# Antibody replacements at the interface with a Xanthocytophaga DUF3805 protein

The target is a DUF3805 domain-containing protein from Xanthocytophaga, and the sequence used may be one domain of it. Its binding site combines a hydrophobic strand-and-helix surface with an arginine-rich loop. All structures and binding effects described here are model predictions, not experimental findings.

Target sequence: MKTYTSENGWFSMELPLSWEEYDCGEDGAYAFFDTNSWTGNLRIIPFRLARRRNPSKDIASIFIQDEVLKNEGANRIQLGDFDCAHFRKNIQQDDGDLFVYYWITGIGNNLFICTFTVDHKQEKCEQHSTDLETVQNILQSIRMKQSVEKLSAA

Starting antibody Fv: VH: QVQLQQSGPEDVKPGASVKISCKASGYSITGSRTFQNWVKQSPGKGLEWLAHILAIGSAFYNPSLKSRATLTVDKSSSTVYLELRSLTSEDSSVYYCARGVNREYDYIIDYWGQGTTVTVSS VL: DIVMTQTPSSLPVSLGDQASISCRSSQSLLDEDGNNYLEWYLQKPGQSPKLLIYKASNRFSGVPDRFSGSGSGTDFTLKISRVEAEDLGIYYCFQLYAYPLTFGAGTKLELK

Predicted structure:
């Protein structure tokens, strides 16, 4: 495992050594793939939201609950210290379908929109289920600069 | 270059609904660190932030809307919509869409559409 | 809601004058990382608002250096070192610290 730190230190996470960042051409997404066994692409889009005046329910949990309610088959899960909405969407294309796995996760005023996109033909491969497990392990390791500082102050 | 092009003016009766569009160009609305915002400007009054929406479709609304508004995004056409329902004369205003962009730990509202005038008259 | 109070409501000037506009928030806009979640906009007659200053003191791209923002916490100031005709209009401060996001009532910069 190696530590990945985003530009400007917004977040950090643990990547397997064979996973590398690539330039997806758009400002706003961090993109990664396994150089040893490419089956899909992991994309992470971090957002910092405005705060709630009343902190009894954080703003991330409001967005996460909304995603759970909107998406058929969605599960509300825990990823490390973060609340999470997890689901899959199918996208039909001319030459085959794509599966897009979503993790909408975060805490406080921080939200991460995370996707793992695979070709439908790869769903049955053993590497596919291994990669899904690896993606969840990566995502549960996400830490933010501000959340680290708050833990230290407590 | 970033541009936000809004739909034309609306003249409607009290109790009706209106749906205003905002087409984004010059940046990717999908997969970007942007929020699409709506802001109201009433005659002789200032600016009121109404809501914003992420490309995934999740939105946060100003409670002042009293659940009369819905934001939607059409990723294929890069267009955001604001629907306002149960209109009254107090809703007669100019409505702006505006891009919010994450910079470091915050977002910044940087580019605005030209505005859409809504007139509610009995 | 965070209330944003701008003063003055109207500021008559001659071209070439220095202008100063104040904005006070009902709560601190400063986070634990030292960022102030405050923006300044100019709305010229018949136009949409345009961003001038973000994070209280950073000029947005293309904004002339005669505009400067200062302040922290609850008290913020926008200064124009030498007013030009193109600077006339209504100036708004805007907080992005907490929902709902809120604007000040505006300051009209106009000729004497």
């Amino acid at each position: 495992m190696k530590t990945y730190t985003s530009e400007n230190g917004w977040f950090s996470m643990e990547l397997p050594l064979s996973w590398e960042e690539y330039d997806c051409g758009e400002d706003g997404a961090y993109a990664f793939f396994d150089t040893n066994s490419w089956t899909g692409n992991l994309r992470i889009i971090p957002f910092r939201l405005a705060r709630r005046r009343n902190p009894s329910k954080d703003i991330a949990s409001i967005f996460i609950q909304d995603e759970v309610l909107k998406n058929e088959g969605a599960n509300r899960i825990q990823l490390g210290d973060f609340d999470c909405a997890h689901f899959r969407k199918n996208i039909q294309q001319d030459d085959g379908d794509l599966f897009v796995y979503y993790w909408i996760t975060g805490i406080g005023n921080n939200l991460f929109i995370c996707t793992f996109t695979v070709d439908h033909k790869q769903e049955k491969c053993e590497q596919h289920s291994t990669d899904l497990e690896t993606v969840q392990n990566i995502l549960q390791s996400i830490r933010m600069k501000q959340s680290v500082e708050k833990l230290s102050a407590a | 270059q970033v541009q936000l092009q809004q739909s034309g003016p609306e003249d409607v009766k009290p109790g009706a609904s209106v749906k205003i569009s905002c087409k984004a160009s010059g940046y990717s609305i999908t997969g970007s660190r942007t929020f699409q915002n709506w802001v109201k400007q009433s005659p002789g009054k200032g600016l009121e932030w109404l809501a914003h929406i992420l490309a995934i479709g999740s939105a946060f609304y100003n409670p002042s809307l009293k659940s009369r508004a819905t934001l939607t995004v059409d990723k294929s056409s890069s267009t955001v919509y604001l629907e306002l329902r149960s209109l009254t004369s107090e809703d007669s205003s100019v409505y702006y869409c505006a891009r919010g962009v994450n910079r470091e730990y915050d977002y910044i509202i940087d580019y605005w559409g030209q505005g859409t005038t809504v007139t509610v008259s009995s | 809601d965070i209330v944003m109070t701008q003063t003055p409501s109207s500021l008559p000037v001659s071209l070439g004058d220095q202008a100063s506009i104040s904005c006070r928030s009902s709560q601190s806009l400063l986070d634990e990382d030292g960022n102030n979640y405050l923006e300044w906009y100019l709305q010229k007659p018949g136009q949409s608002p345009k961003l001038l200053i973000y994070k209280a003191s950073n000029r947005f791209s293309g904004v002339p250096d005669r505009f400067s923002g200062s302040g922290s916490g609850t008290d913020f100031t926008l200064k124009i070192s030498r007013v030009e005709a193109e600077d006339l209009g209504i100036y708004y401060c805007f907080q992005l610290y907490a929902y709902p996001l809120t604007f000040g009532a505006g300051t009209k910069l106009e000729l004497k």

Numbering is sequential along each chain. Antibody residues carry the prefix VH or VL, and unprefixed residues belong to the target. Each mutant is compared with the parent sequence, meaning the best design up to that point.

## 1. VH Leu54 to Ile and VH Arg103 to Val

VH Leu54, in CDR-H2, lies against Phe47 and Phe63, while VH Arg103, in CDR-H3, has no persistent contact. The mutant is predicted to keep the parent's affinity.

VH Ile54 meets both phenylalanines, and VH Val103 remains unengaged. A similarly sized aliphatic side chain apparently serves this hydrophobic patch about as well. Neither replacement is retained.

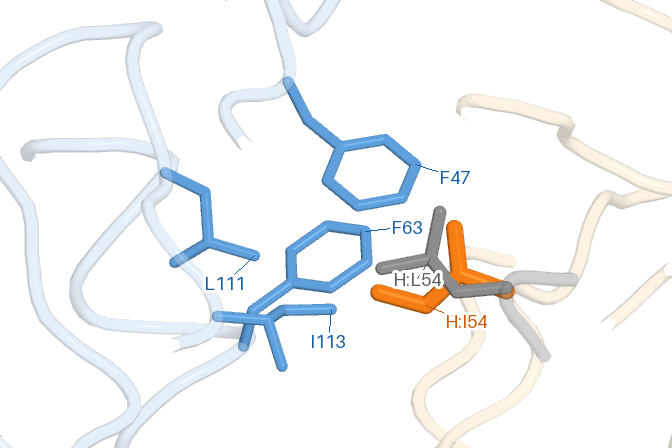
VH Leu54 to Ile, with the old side chain in gray, the new one in orange, and target Phe47, Phe63, Leu111 and Ile113 in blue. The close-ups each come from a single predicted structure, whose polar contacts are dashed; the text goes by what most predictions agree on, which may be fewer bonds.

## 2. VH Phe35 to Tyr and VL Asp31 to Gln

VH Phe35, in CDR-H1, makes no lasting contact, and VL Asp31, in CDR-L1, only grazes Arg48 and Arg51. Predicted affinity following these replacements is maintained.

VH Tyr35 stays uninvolved, while VL Gln31 hydrogen-bonds to both arginines. These bonds may merely offset the loss of a negative charge near a basic loop. The parent sequence stands.

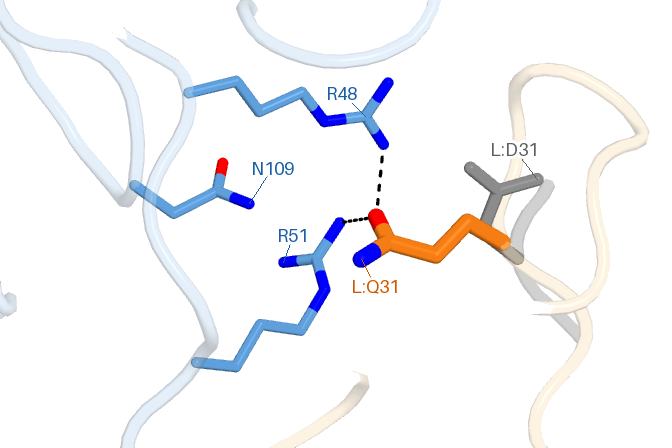
VL Asp31 to Gln, shown with Arg48 and Arg51.

## 3. VL Tyr99 to Arg

VL Tyr99, in CDR-L3, rests on Ala50 and Ile59 and forms a main-chain hydrogen bond with Arg51. Given this replacement, the model expects greatly diminished binding.

The mutant cannot be placed confidently on the target. A likely explanation is that arginine sacrifices the ring's packing and brings positive charge to an already basic loop. It is discarded.

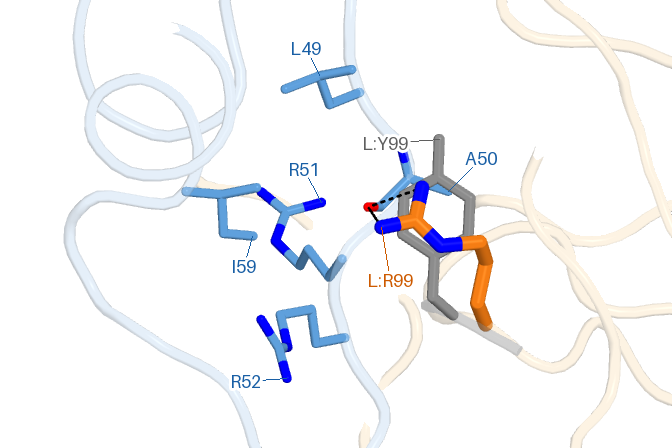
VL Tyr99 to Arg, shown with Ala50, Arg51, Arg52 and Ile59.

## 4. VH Leu54 to Asp and VH Phe60 to Leu

VH Leu54 contacts Phe47 and Phe63, and VH Phe60, also in CDR-H2, contacts Ile59 and Phe63. This mutant is predicted to lose affinity.

VH Asp54 gives up the aromatic contacts and sits near the like-charged Glu67, while VH Leu60 keeps only Ile59. A carboxylate on a hydrophobic patch is a plausible cause, although the two effects are not separated. Both replacements are dropped.

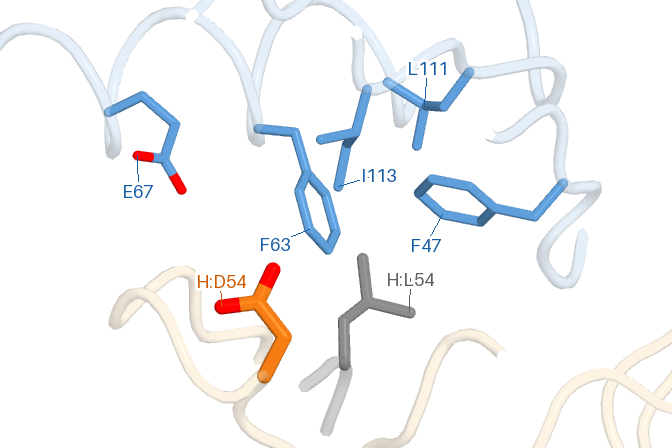
VH Leu54 to Asp, shown with Phe47, Phe63 and Glu67.

## 5. VH Phe60 to Ala and VL Ala98 to Val

VH Phe60 spans Ile59 and Phe63, and VL Ala98, in CDR-L3, touches Arg51. Relative to the parent sequence, computed affinity increases.

VH Ala60 retains only Phe63, whereas VL Val98 reaches both Arg51 and Arg53. Valine may pack better along the arginines' aliphatic stems, and the VH Phe60 ring seems dispensable, but neither replacement can be credited alone. This mutant becomes the parent sequence.

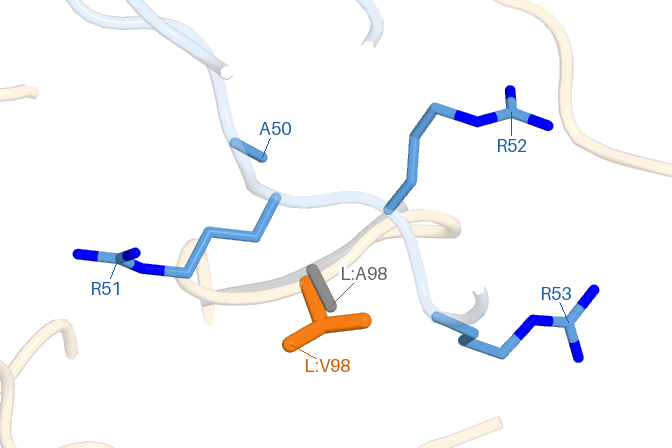
VL Ala98 to Val, shown with Arg51, Arg52 and Arg53.

## 6. VH Leu54 to Phe and VH Tyr105 to Phe

VH Leu54 sits on Phe47 and Phe63, and VH Tyr105, in CDR-H3, lies against Trp10 and Arg48. With both replacements, the model expects much weaker binding.

VH Phe105 keeps the same partners and VH Phe54 adds Leu49, though VH Phe35 loses a contact it makes with Phe47 in this parent. The contacts do not explain so large a drop; crowding by VH Phe54 or the missing tyrosine hydroxyl could contribute. The mutant is set aside.

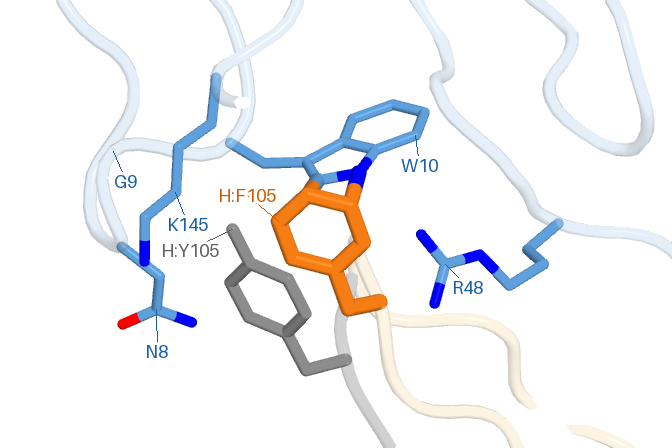
VH Tyr105 to Phe, shown with Asn8, Trp10 and Arg48.

## 7. VL Tyr99 to Leu

VL Tyr99 bridges Ala50 and Ile59 while its backbone pairs with that of Arg51. The leucine mutant is predicted to lose much of its affinity.

VL Leu99 preserves the backbone bond and the Ala50 contact but misses Ile59. VH contacts with Pro46, Phe47 and Lys70 also disappear. Tyrosine's reach may therefore help seat the whole Fv, and it stays in the parent sequence.

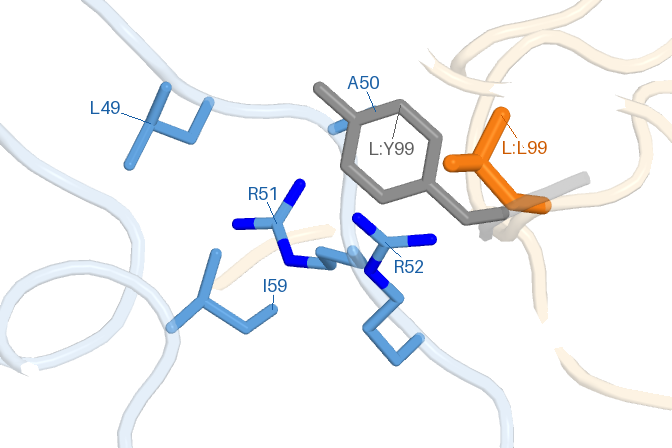
VL Tyr99 to Leu, shown with Ala50, Arg51 and Ile59.

## 8. VH Leu54 to Ser and VL Asp33 to Thr

VH Leu54 covers Phe47 and Phe63, and VL Asp33, in CDR-L1, forms a salt bridge with Arg48. Modelled affinity following these replacements decreases sharply.

No reliable binding orientation emerges. Serine offers little hydrophobic surface and threonine has no charge, so two anchors are probably weakened at once, in unknown proportion. Neither replacement is kept.

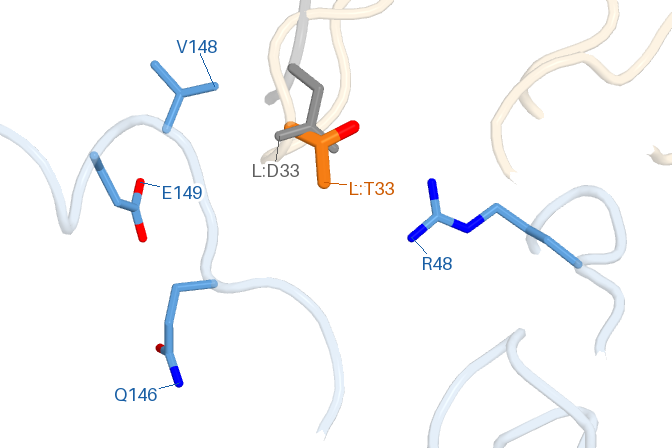
VL Asp33 to Thr, shown with Arg48, Gln146 and Glu149.

## 9. VH Asn102 to Tyr and VL Tyr97 to Trp

VH Asn102, in CDR-H3, touches Phe47 and Arg48 and hydrogen-bonds to the Arg48 backbone. VL Tyr97, in CDR-L3, engages Arg51 through packing, a main-chain bond and a further hydrogen bond. For this mutant, the model expects diminished binding.

VH Tyr102 keeps its contacts and adds Trp10. VL Trp97 loses the extra bond to Arg51, and a salt bridge between VL Asp31 and Arg48 in the parent disappears. The larger rings may disturb polar pairing around these arginines. The parent sequence is unchanged.

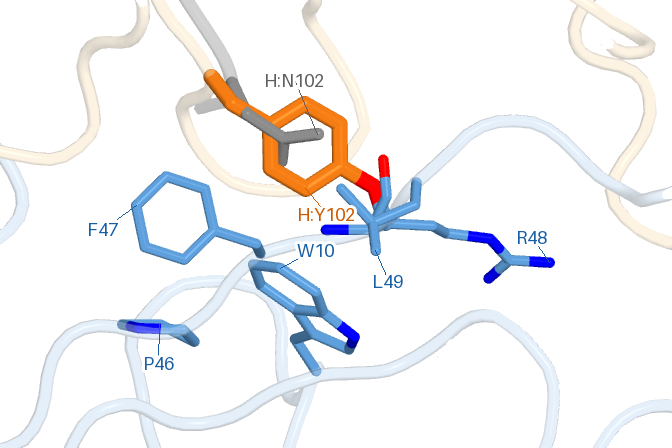
VH Asn102 to Tyr, shown with Trp10, Phe47 and Arg48.

## 10. VL Leu96 to Val

VL Leu96, in CDR-L3, makes only marginal contact with Ala50. The valine mutant is predicted to gain affinity.

VL Val96 is equally peripheral. Elsewhere, VH Arg33 gains Phe47 and VL Asp33 hydrogen-bonds to Gln146, while VH Tyr105 leaves Trp10 and VL Asp31 loses its salt bridge. These exchanges give no clear explanation, and the effect may be indirect, through loop shape. The replacement is carried forward.

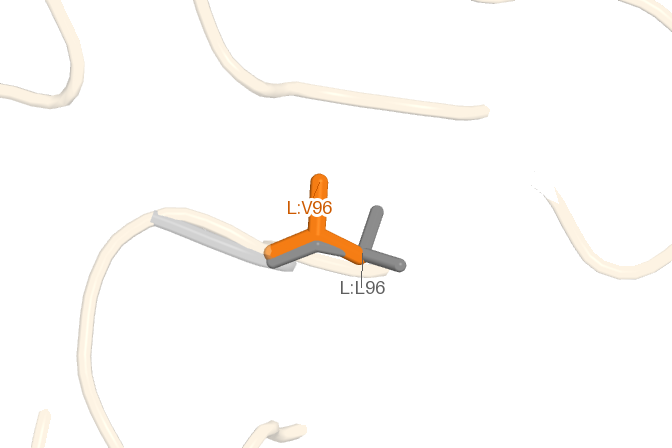
VL Leu96 to Val, with no target residue near enough to be drawn.

## 11. VH Arg33 to Asn

VH Arg33, in CDR-H1, stretches across Trp10, Gly28, Ile45, Pro46 and Phe47. With the parent sequence as reference, predicted affinity is maintained.

The shorter VH Asn33 touches only Gly28 and Phe47. The arginine's wider contacts thus appear to add little net benefit, perhaps because burying its charge is costly. The replacement is not adopted.

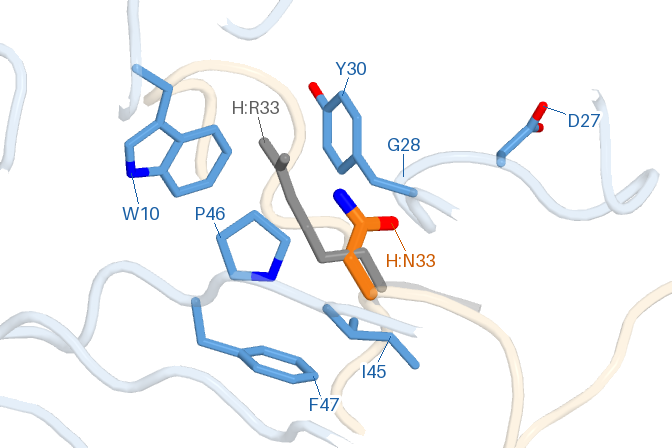
VH Arg33 to Asn, shown with Trp10, Gly28, Ile45, Pro46 and Phe47.

## 12. VH Gly31 to Lys and VH Phe35 to Leu

Both positions lie in CDR-H1. VH Gly31 skims Glu26, Ala29, Arg43 and Ile45, and VH Phe35 now contacts Phe47 and Leu49. Given these replacements, the model expects improved binding.

VH Lys31 lies against Arg43 despite their like charges, VH Leu35 keeps only Phe47, and VH Tyr105 returns to Trp10. Added lysine packing or an easier fit for leucine could be responsible, but neither is tested alone. Both enter the parent sequence.

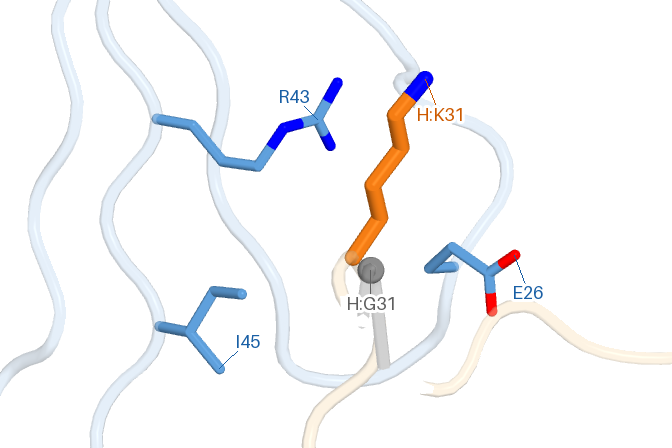
VH Gly31 to Lys, shown with Glu26, Arg43 and Ile45.

## 13. VL Asp33 to Ile and VL Tyr99 to Phe

VL Asp33 pairs with Arg48, while VL Tyr99 contacts Ala50, Ile59 and the Arg51 backbone. This mutant is predicted to lose affinity by a wide margin.

VL Ile33 touches Ser147 in place of the salt bridge. VL Phe99 keeps the backbone bond but trades Ala50 and Ile59 for Arg52, and VL Val98 loses Arg51. The missing charge, the displaced ring or both could account for the decline. Both replacements are rejected.

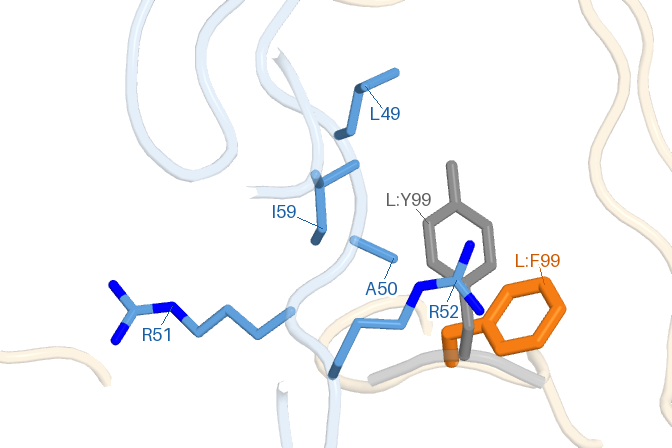
VL Tyr99 to Phe, shown with Ala50, Arg51, Arg52 and Ile59.

## 14. VH Tyr107 to Ile

VH Tyr107, in CDR-H3, has no consistent target partner. Computed affinity following the replacement is essentially unchanged.

VH Ile107 merely brushes Arg48 and Ala50, which suggests that this position contributes little directly. The parent sequence keeps its tyrosine.

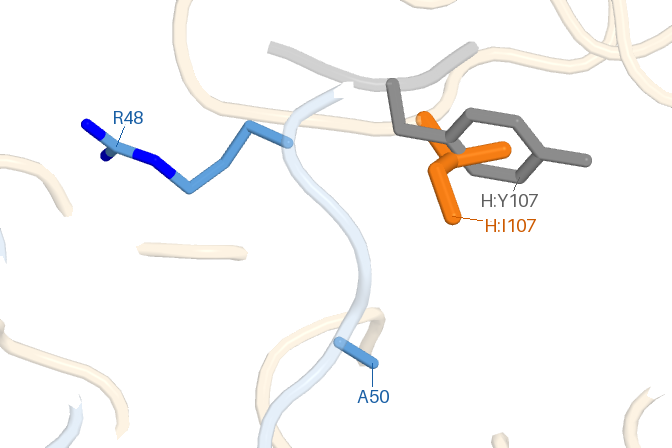
VH Tyr107 to Ile, shown with Arg48 and Ala50.

## 15. VH Leu54 to Lys

VH Leu54 now nestles among Phe47, Phe63 and Ile113. Given lysine here, the model expects greatly diminished binding.

VH Lys54 touches the same residues, while VH Lys31 loses Arg43. The lysine stem can mimic leucine's packing, but its charged tip is probably costly in these nonpolar surroundings. Leucine is retained.

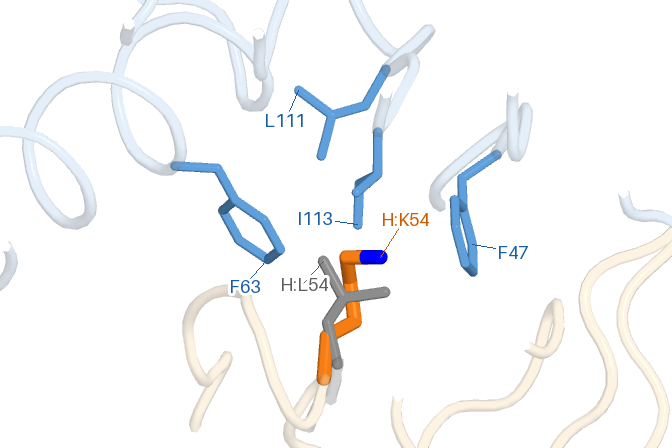
VH Leu54 to Lys, shown with Phe47, Phe63, Leu111 and Ile113.

## 16. VH Tyr27 to Phe and VL Tyr37 to His

VH Tyr27, in CDR-H1, lightly touches Glu26, and VL Tyr37, in CDR-L1, lightly touches Arg48. The mutant is predicted to keep the affinity of the parent sequence.

Neither new ring makes a persistent contact, consistent with both positions being peripheral. Neither replacement is carried forward.

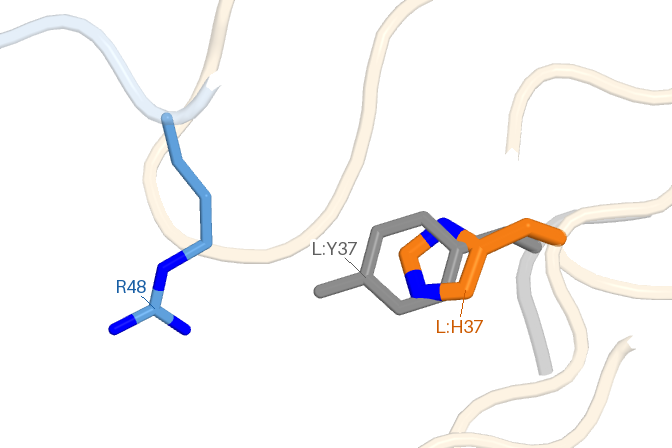
VL Tyr37 to His, shown with Arg48.

## Final design and target preferences

The best design is mutant 12, which combines VH Gly31 to Lys, VH Phe35 to Leu, VH Phe60 to Ala, VL Leu96 to Val and VL Ala98 to Val. It has a confidently modelled interface and is predicted to bind far better than the starting antibody.

Final sequence: VH: QVQLQQSGPEDVKPGASVKISCKASGYSITKSRTLQNWVKQSPGKGLEWLAHILAIGSAAYNPSLKSRATLTVDKSSSTVYLELRSLTSEDSSVYYCARGVNREYDYIIDYWGQGTTVTVSS VL: DIVMTQTPSSLPVSLGDQASISCRSSQSLLDEDGNNYLEWYLQKPGQSPKLLIYKASNRFSGVPDRFSGSGSGTDFTLKISRVEAEDLGIYYCFQVYVYPLTFGAGTKLELK

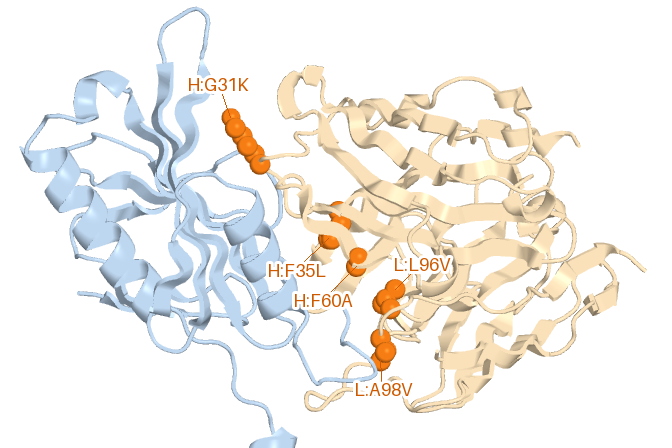
The final complex, with the target in pale blue, the antibody in pale orange, and side chains differing from the start as orange spheres.

The predictions favor a medium-sized aliphatic residue, leucine or isoleucine, at VH position 54 against Phe47 and Phe63. They also favor tyrosine at VL position 99, spanning Ala50 and Ile59 while its backbone pairs with Arg51. Lysine at the first position, and arginine or leucine at the second, are each very damaging alone.

Evidence from paired replacements supports keeping VL Asp33 opposite Arg48, VL Tyr97 on Arg51, and VH Asn102 and VH Tyr105 along Phe47, Arg48 and Trp10. The gains come with valine at VL positions 96 and 98, smaller side chains at VH positions 35 and 60, and lysine at VH position 31, although only VL Val96 is tested in isolation.

More contacts do not by themselves improve predicted affinity. The results argue against placing charge on the hydrophobic patch, removing the acidic partner of Arg48, or introducing larger rings at VH positions 54 and 102 and VL position 97.